# A nanobody against a Roadblock/LAMTOR2 domain

Our target is a Roadblock/LAMTOR2 domain-containing protein from Prostigmata, possibly just one domain of it: MNKFPPTMSLSEELRRDLNHLINTTEGLQAILITDRDGIPIIKATTDRPPELSLKPNFLLSTGIACEQASKLGSGRCKTITCLYDTFQIIHFNHQPIMITLIASEEANTGFLLSLESQFDPILSPLKKIVHVK

Our starting binder is a nanobody: QVQLVESGGGLVQAGGSLRLSCAASGSVSDLHFMGWYRQAPGKQREVVATSVIGFEEGYADSVKGRFTISRDNDKNTVDLQMNNLKPEDTADYYCRALEFVSSYGLENYWGQGTQVTVSS

Here is the predicted structure of the unmutated complex.
């Protein structure tokens, strides 16, 4: 069954691309794309969505995490990786959008990090639209 | 193509209630997100409440338990019920919407804003 809500008007192509990444990456459970305020633009999950992918407070906090990490005096934080007991989270900061991966604790973190380039084709269209002046 | 019209702002005593409403009109195809932001004098604009198709409603910590967002997808309206208002809720309140218009196309719309003033 589709992971996207029936009322989304995203093309089948975008949904297919994200589902392909989930289906071909062992341990990857969700891909979340949000704007800088944490407003979800798109979500792709396995058939059993991780609970975090449904929580608005988690999504609102993703931008805060990267913003705080960027205050450490070394410039803009590009990537945050959080390793927990039963899962891991990777945030790719591509202001004004954020890409979040949720994966099992057993997933290969290095391979997950390498997925960042797979989002290049969709980044430019999304940045143009969610730009806030 | 989409126009957002806000209403319901005004002056209210602390502890009081207000209901803000935002209606989307025009060539509306698919509103993914509708929600409320606010900006107090001298402060950054902040998210107050969010309604996203397929997600639970979200609230800023400062309003959780006092404010309730509700959305009518048939009418393309979003309301914000604000209860137990405090002086720190004084701000311009803005409606925002995101509409899917193509494969990777998302249009961003803002309302004109409505002023809420909470007197002590």
């Amino acid at each position: 069954m589709n992971k996207f809500p029936p009322t989304m008007s995203l093309s089948e192509e975008l949904r297919r691309d994200l589902n392909h990444l989930i289906n071909t990456t062992e341990g990857l459970q969700a891909i979340l794309i949000t704007d800088r305020d944490g407003i979800p633009i798109i979500k792709a999950t396995t058939d059993r969505p991780p609970e975090l992918s449904l929580k608005p407070n988690f999504l609102l906090s993703t931008g805060i995490a990267c913003e705080q990490a960027s205050k450490l005096g070394s410039g803009r934080c590009k990537t945050i990786t959080c390793l927990y007991d039963t899962f891991q989270i990777i945030h790719f900061n591509h202001q004004p959008i954020m890409i979040t991966l949720i994966a099992s604790e057993e997933a290969n973190t290095g391979f997950l990090l390498s997925l960042e380039s797979q989002f290049d084709p969709i980044l430019s269209p999304l940045k143009k639209i969610v730009h806030v002046k | 193509q989409v126009q957002l019209v806000e209403s319901g702002g005004g002056l209210v005593q602390a502890g009081g209630s207000l209901r803000l409403s935002c209606a989307a009109s025009g060539s509306v195809s698919d509103l993914h997100f509708m929600g409320w932001y606010r900006q107090a004098p001298g402060k950054q604009r902040e998210v107050v409440a969010t309604s996203v198709i397929g997600f639970e409603e979200g609230y800023a910590d400062s309003v959780k338990g006092r404010f309730t967002i509700s959305r009518d997808n048939d009418k393309n309206t979003v309301d914000l019920q604000m209860n137990n208002l405090k002086p720190e809720d004084t701000a311009d309140y803005y409606c925002r919407a995101l509409e899917f218009v193509s494969s990777y196309g998302l249009e961003n719309y803002w309302g004109q804003g409505t002023q809420v003033t909470v007197s002590s």

The target site centres on a loop and strand running from Asp35 to Lys43. Around them lie helices bearing Leu10 and Pro56, and a tail from Pro125 to Val132. Numbering is sequential along each chain, with no antibody scheme.

Every structure and binding outcome you will meet is a computer prediction, with nothing measured. Each round makes substitutions in the baseline, meaning the best binder so far.

## The central strand and its flanks

We begin with Phe55Leu and Tyr104Trp, and the binder is predicted to hold the target less tightly. In CDR2, Phe55 rests against target Pro40 and Lys43, while Tyr104 in CDR3 only grazes the target. The variant cannot be placed reliably, so we have no new contacts to inspect. We keep the starting design.

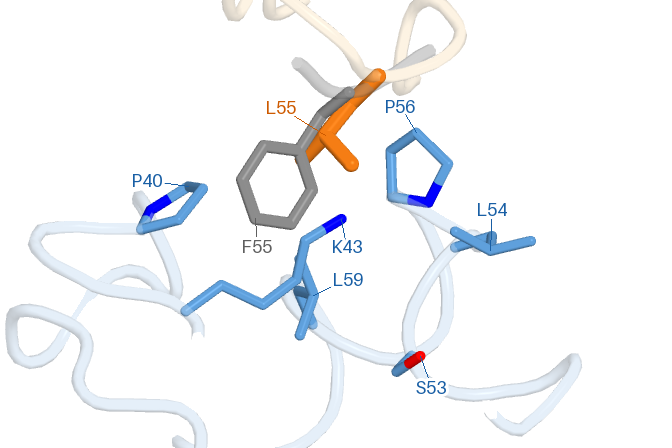
Phe55Leu near target Pro40, Lys43 and Pro56, with the old side chain gray, the new one orange and target residues blue. The close-ups each come from a single predicted structure, whose polar contacts are dashed; the description keeps to bonds found in a majority of the models.

Round two brings His32Asn, Val52Thr and Asn108Asp: predicted binding is sharply up. In CDR1, Asn32 keeps histidine's hydrogen bond to the backbone of target Ile41 but gives up its other contacts. Thr52 retains valine's contact with target Pro40, reaches Ile41 and hydrogen-bonds to the Pro40 backbone. Threonine has valine's shape plus a hydroxyl, which plausibly suits an exposed backbone beside nonpolar side chains. Asp108 only skims the tail, and binder Phe55 gains target Ile42. All three substitutions enter the baseline, sharing the credit.

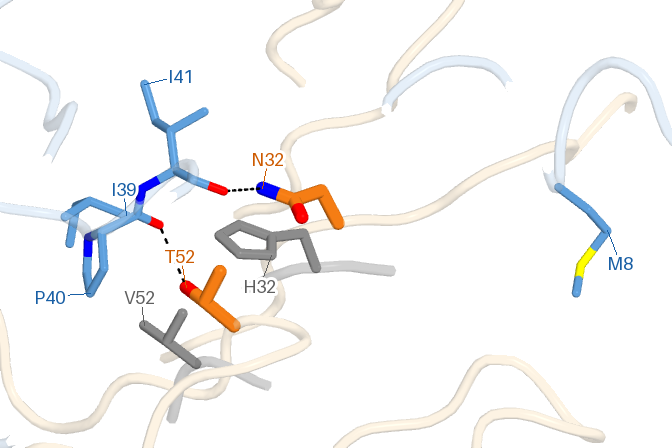
His32Asn and Val52Thr beside target Ile39, Pro40 and Ile41.

With Phe33Tyr and Leu106Trp, expected affinity declines from the baseline. Tyr33 meets target Ile39 just as phenylalanine does. In CDR3, Trp106 keeps leucine's partners, target Ile41 and Leu126, and adds Ile97. The contacts don't explain the decline, and we carry neither forward.

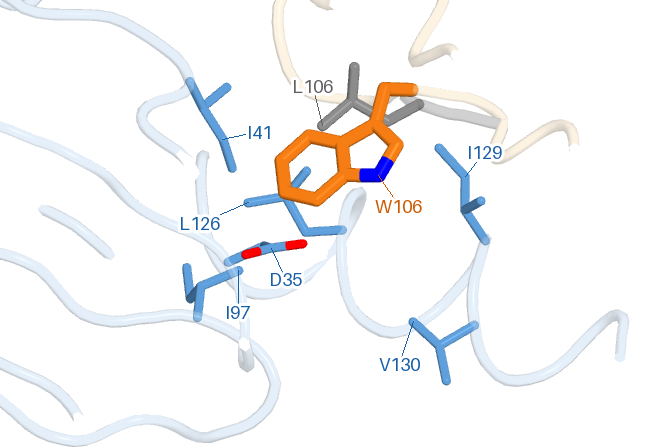
Leu106Trp among target Ile41, Ile97 and Leu126.

For Arg96Lys and Leu106Ala, predicted binding is much lower. Arg96 in CDR3 forms salt bridges with target Asp35 and Asp37, whereas lysine holds only Asp35. Alanine is too short to replace leucine against target Ile41 and Leu126, and binder Tyr37 loses its packing against target Asp37. Either substitution could be responsible, and the baseline stands.

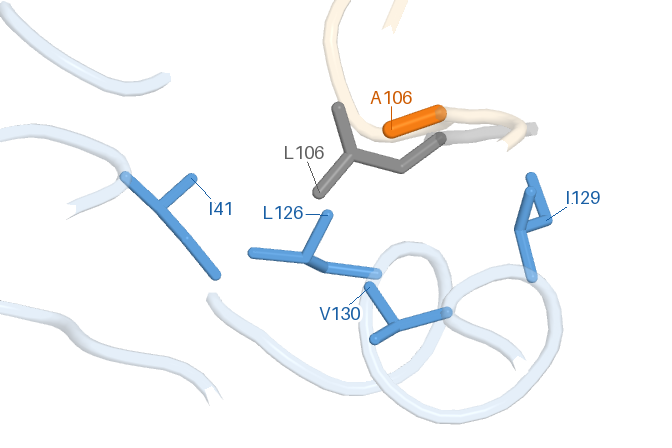
Leu106Ala with target Ile41, Leu126, Ile129 and Val130.

The modelled affinity with Ser103Asn, Tyr104Phe and Leu106Tyr trails the baseline by a wide margin. Position 103 makes no lasting contact either way, and 104 stays at the fringe. Tyr106 keeps target Ile41 and Leu126 and adds Ile129. A large ring with a hydroxyl may suit this aliphatic patch poorly, but the contacts show no clear cause. We discard the set.

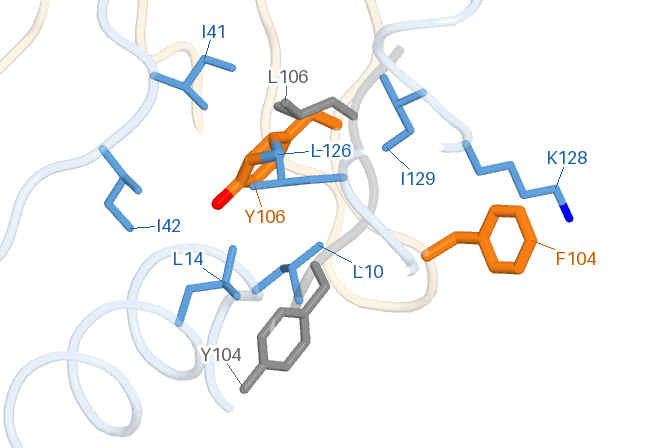
Leu106Tyr and Tyr104Phe near target Leu10, Ile41, Leu126 and Ile129.

Following Phe55His and Ser103Gly, the binder is expected to bind far less tightly. Phe55 spans target Pro40, Ile41, Ile42 and Lys43, while Ser103 has no steady partner. The variant's position on the target is uncertain, so we can only suspect that a smaller, more polar ring covers that surface badly, or that glycine loosens CDR3. Neither stays.

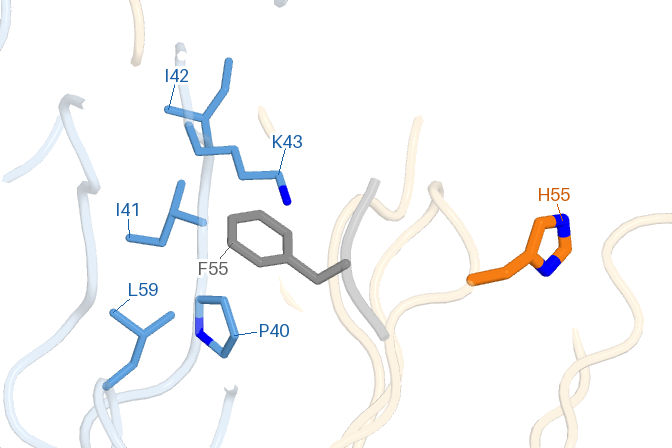
Phe55His, laid onto the baseline pose, with target Pro40, Ile42, Lys43 and Leu59.

Next come Thr52Ile and Leu106Met: computed binding is far down. Again no trustworthy arrangement emerges. Isoleucine lacks the hydroxyl that threonine can offer the backbone of target Pro40, and methionine is more flexible than the leucine lying against target Ile41 and Leu126. Both are possible costs, and the baseline is unchanged.

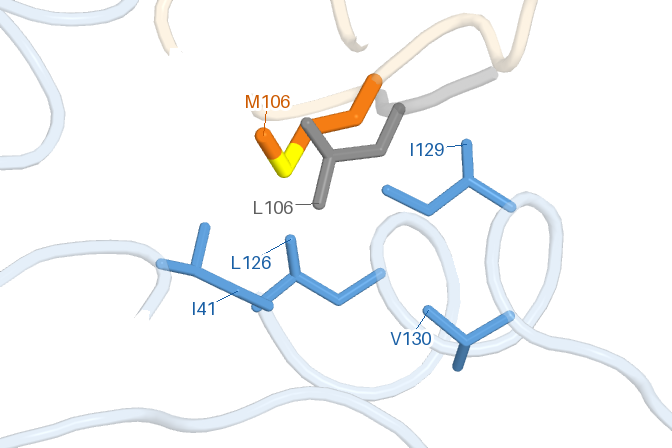
Leu106Met with target Ile41, Leu126, Ile129 and Val130.

## CDR3 and the two ends of the target

Round eight, Phe100Trp with Glu107Ala, gives a predicted improvement in affinity. Phe100 touches target Ser11, but tryptophan also reaches Leu10, Leu14, Ile41, Ile42 and Leu126. Its broad ring seems to fill a hydrophobic hollow between helix, strand and tail. Ala107 brushes target Val130, where glutamate has no settled contact, and binder Asp30 gains hydrogen bonds to target Ser9 and Leu10. Tryptophan is the likelier contributor, though it isn't tested alone. Both join the baseline.

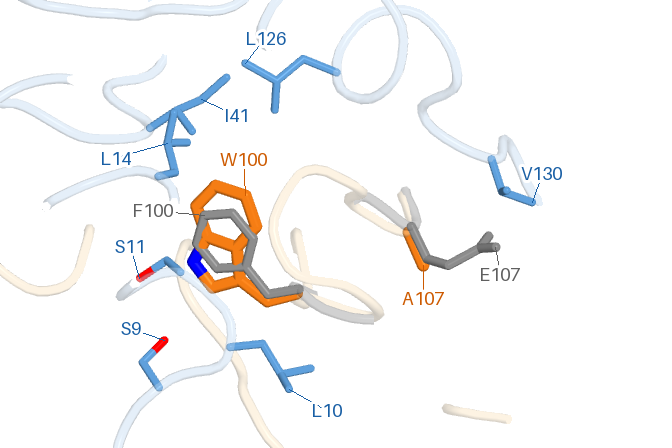
Phe100Trp and Glu107Ala with target Leu10, Leu14, Ile41, Leu126 and Val130.

For Glu57Pro and Ser102Glu, modelled binding is higher. Position 57 in CDR2 only grazes target Pro56, before and after. Ser102 scarcely reaches target Leu10, whereas glutamate lies against Ser9 and Leu10 and hydrogen-bonds to the Leu10 backbone. A carboxylate is a natural partner for the free amides at the start of a helix, which may explain the gain. Binder Asp30 gives up its contacts there, while Tyr104 gains target Val130. We carry both substitutions forward.

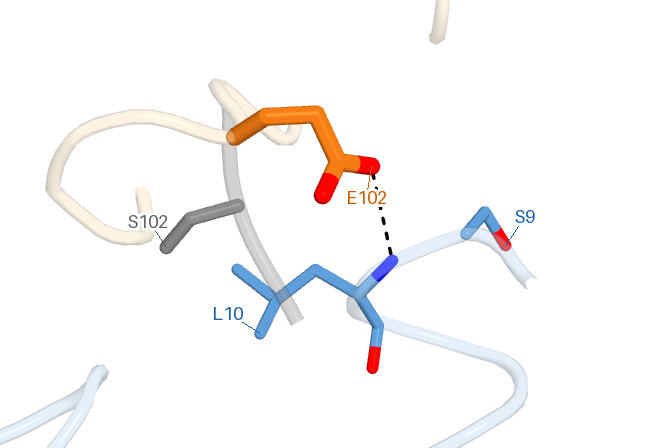
Ser102Glu beside target Ser9 and Leu10.

The affinity predicted for Tyr59Pro and Ala107Phe falls far short of the baseline. In CDR2, position 59 keeps its backbone hydrogen bond to target Asn57, and Phe107 turns alanine's light touch on target Val130 and Val132 into full contact. CDR2 gains contacts too, but binder Tyr37, Tyr104 and Leu106 lose target Ile39, Val130 and Leu126 respectively. The new contacts may come at the expense of better ones. We keep neither substitution.

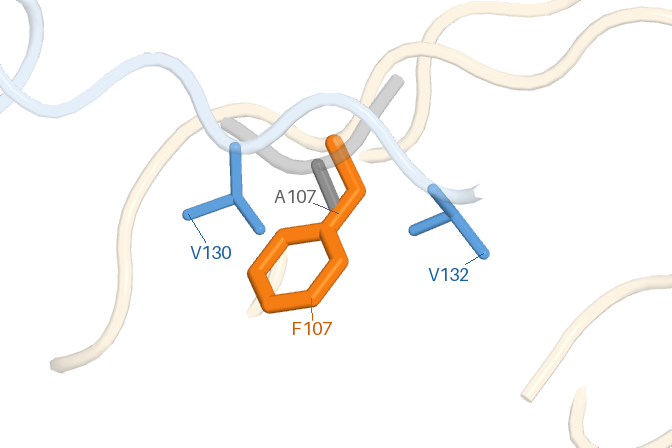
Ala107Phe next to target Val130 and Val132.

## Along the strand and into the tail

Following Thr50Val and Phe55Gln, we expect much weaker binding. Thr50 in CDR2 only skirts target Ile39 and Pro40, while Phe55 now covers Pro40 through Lys43 and Leu59. The modelled complex is too uncertain to read, but a polar, flexible glutamine seems a poor replacement on that largely nonpolar surface. The baseline holds.

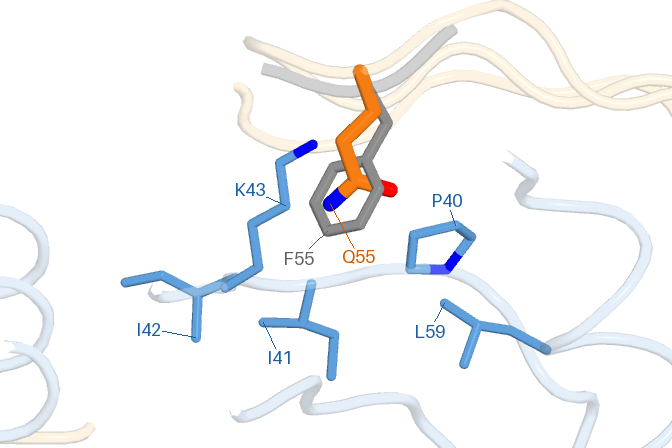
Phe55Gln, laid onto the baseline pose, with target Pro40, Ile42, Lys43 and Leu59.

Round twelve tries Asn32Leu and Trp100Ile: predicted binding is down. Leu32 touches target Ser11 and Ile41 but loses asparagine's hydrogen bond to the Ile41 backbone. Ile100 keeps target Leu10, Ser11 and Leu126, yet falls short of Leu14 and Ile41. Binder Glu102 also loses its hydrogen bond, and new ones elsewhere apparently don't compensate. We drop both.

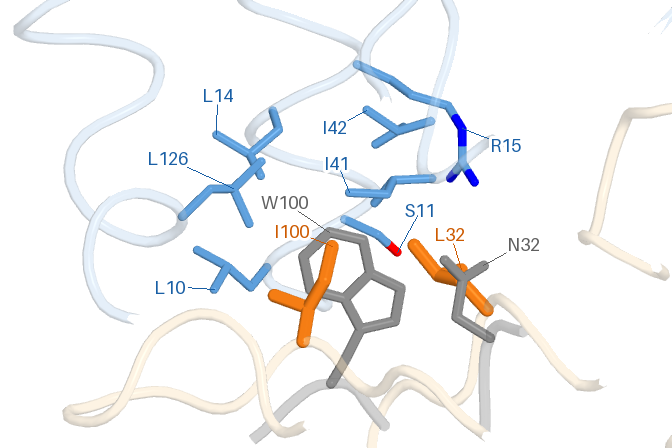
Trp100Ile and Asn32Leu among target Leu10, Ser11, Leu14, Ile41 and Leu126.

With Asn32Tyr, Thr52Val and Asp108Asn, expected affinity declines steeply. Tyr32 hydrogen-bonds to the backbone of target Pro40 instead of Ile41, and Val52 loses both the Pro40 hydrogen bond and the Ile41 contact. In this baseline, Asp108 lies against target Ile129 and His131, hydrogen-bonds to His131, and pairs backbone to backbone with Val130 and Val132. Asparagine merely brushes His131. Strand and tail contacts erode together, so we cannot single out a cause. None is kept.

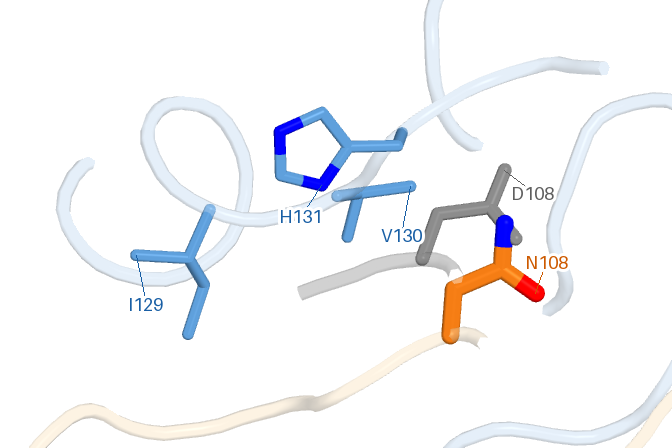
Asp108Asn beside target Ile129, Val130 and His131.

For Leu106Val and Asp108Gly, computed binding is far lower. Both positions keep their backbone hydrogen bonds to the tail. But valine loses leucine's contacts with target Ile41, Leu126 and Ile129, and glycine loses aspartate's with Ile129 and His131. Backbone pairing alone appears insufficient, and we stay with the baseline.

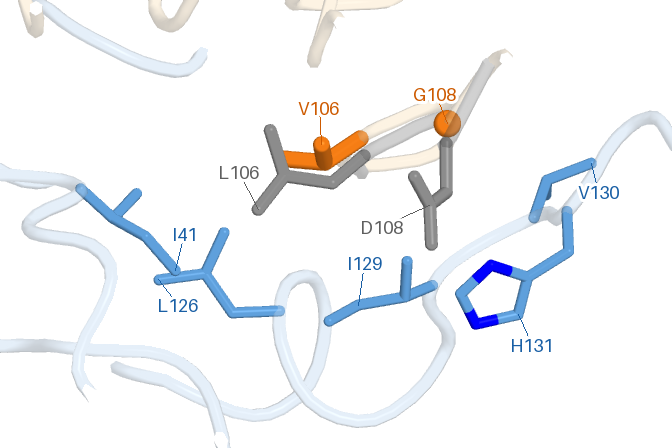
Asp108Gly and Leu106Val with target Ile41, Leu126, Ile129 and His131.

## The helices and the acidic loop

The predicted affinity with Asn32Leu, Phe55Val and Gly58Leu lies well below the baseline. Leu32 trades the hydrogen bond to target Ile41 for contact with Ser11, and Val55 retains only target Lys43 from phenylalanine's patch. In CDR2, Leu58 reaches target Leu59, where glycine only skims Pro56 and Asn57. The whole binder shifts, breaking hydrogen bonds to target Asp37 and Lys43, perhaps because its hold on the strand has loosened. We set all three aside.

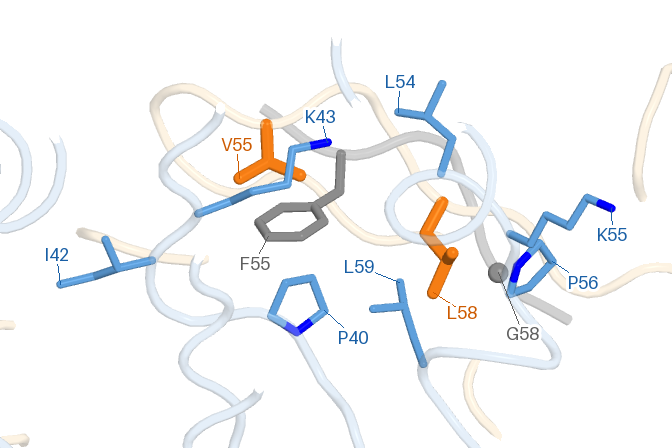
Phe55Val and Gly58Leu near target Pro40, Lys43, Pro56 and Leu59.

Following Phe33Leu and Glu102Leu, the binder is predicted to bind less tightly. Leu33 still meets target Ile39, but Leu102 loses glutamate's contacts with target Ser9 and Leu10, consistent with a need for a hydrogen-bond acceptor there. Binder Tyr37 also loses target Asp37 and Ile39, so the cost may be shared. Neither is adopted.

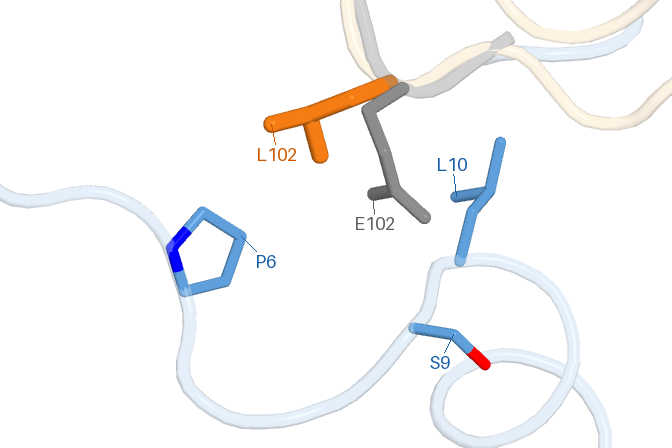
Glu102Leu near target Pro6, Ser9 and Leu10.

Now Tyr59Phe and Arg96Lys: predicted binding is about flat. Phe59 keeps the backbone hydrogen bond to target Asn57, which needs no hydroxyl. Lys96 again holds target Asp35 and releases Asp37, apparently at little cost. That points toward Leu106Ala as the main problem in round four, although the baseline has changed since. We retain Tyr59 and Arg96.

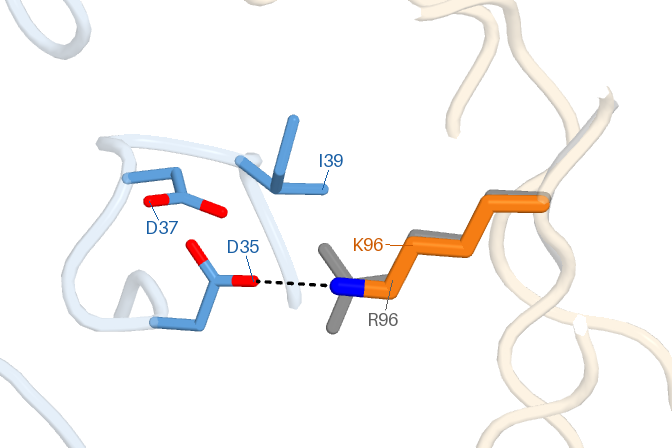
Arg96Lys with target Asp35, Asp37 and Ile39.

## What this target wants

The best design comes from round nine and carries His32Asn, Val52Thr, Glu57Pro, Phe100Trp, Ser102Glu, Glu107Ala and Asn108Asp. Its interface is modelled with confidence, and it is predicted to bind far better than the start.

Here is its sequence: QVQLVESGGGLVQAGGSLRLSCAASGSVSDLNFMGWYRQAPGKQREVVATSTIGFEPGYADSVKGRFTISRDNDKNTVDLQMNNLKPEDTADYYCRALEWVESYGLADYWGQGTQVTVSS

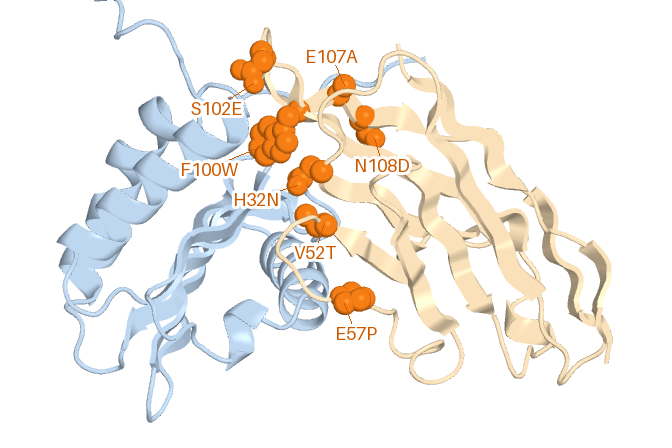
The whole final complex, target pale blue and binder pale orange, with side chains that differ from the start as orange spheres.

No substitution is tested alone, so these preferences are inferences. Along the target's central strand, the predictions favor small polar side chains that hydrogen-bond to backbone, binder Asn32 and Thr52, alongside a broad nonpolar ring at Phe55. They favor Trp100 in the hollow between target Leu14, Ile41 and Leu126, and Leu106 against target Ile41, Leu126 and Ile129.

At the edges, they favor binder Glu102 at the helix beginning with target Leu10, and Asp108 along the tail by target His131. A positive side chain at binder position 96 faces target Asp35, with arginine and lysine faring similarly. Binder Phe33 and framework Tyr37 and Val47 cover target Ile39.

The predictions argue against smaller or polar replacements for Phe55, bulky groups at 32, and losing the hydroxyl at 52 or the carboxylates at 102 and 108. Every variant that replaces Leu106, whether with something larger, smaller or more flexible, fares worse. Extra contacts alone are a poor guide: the predictions favor additions that leave the hold on strand and tail intact.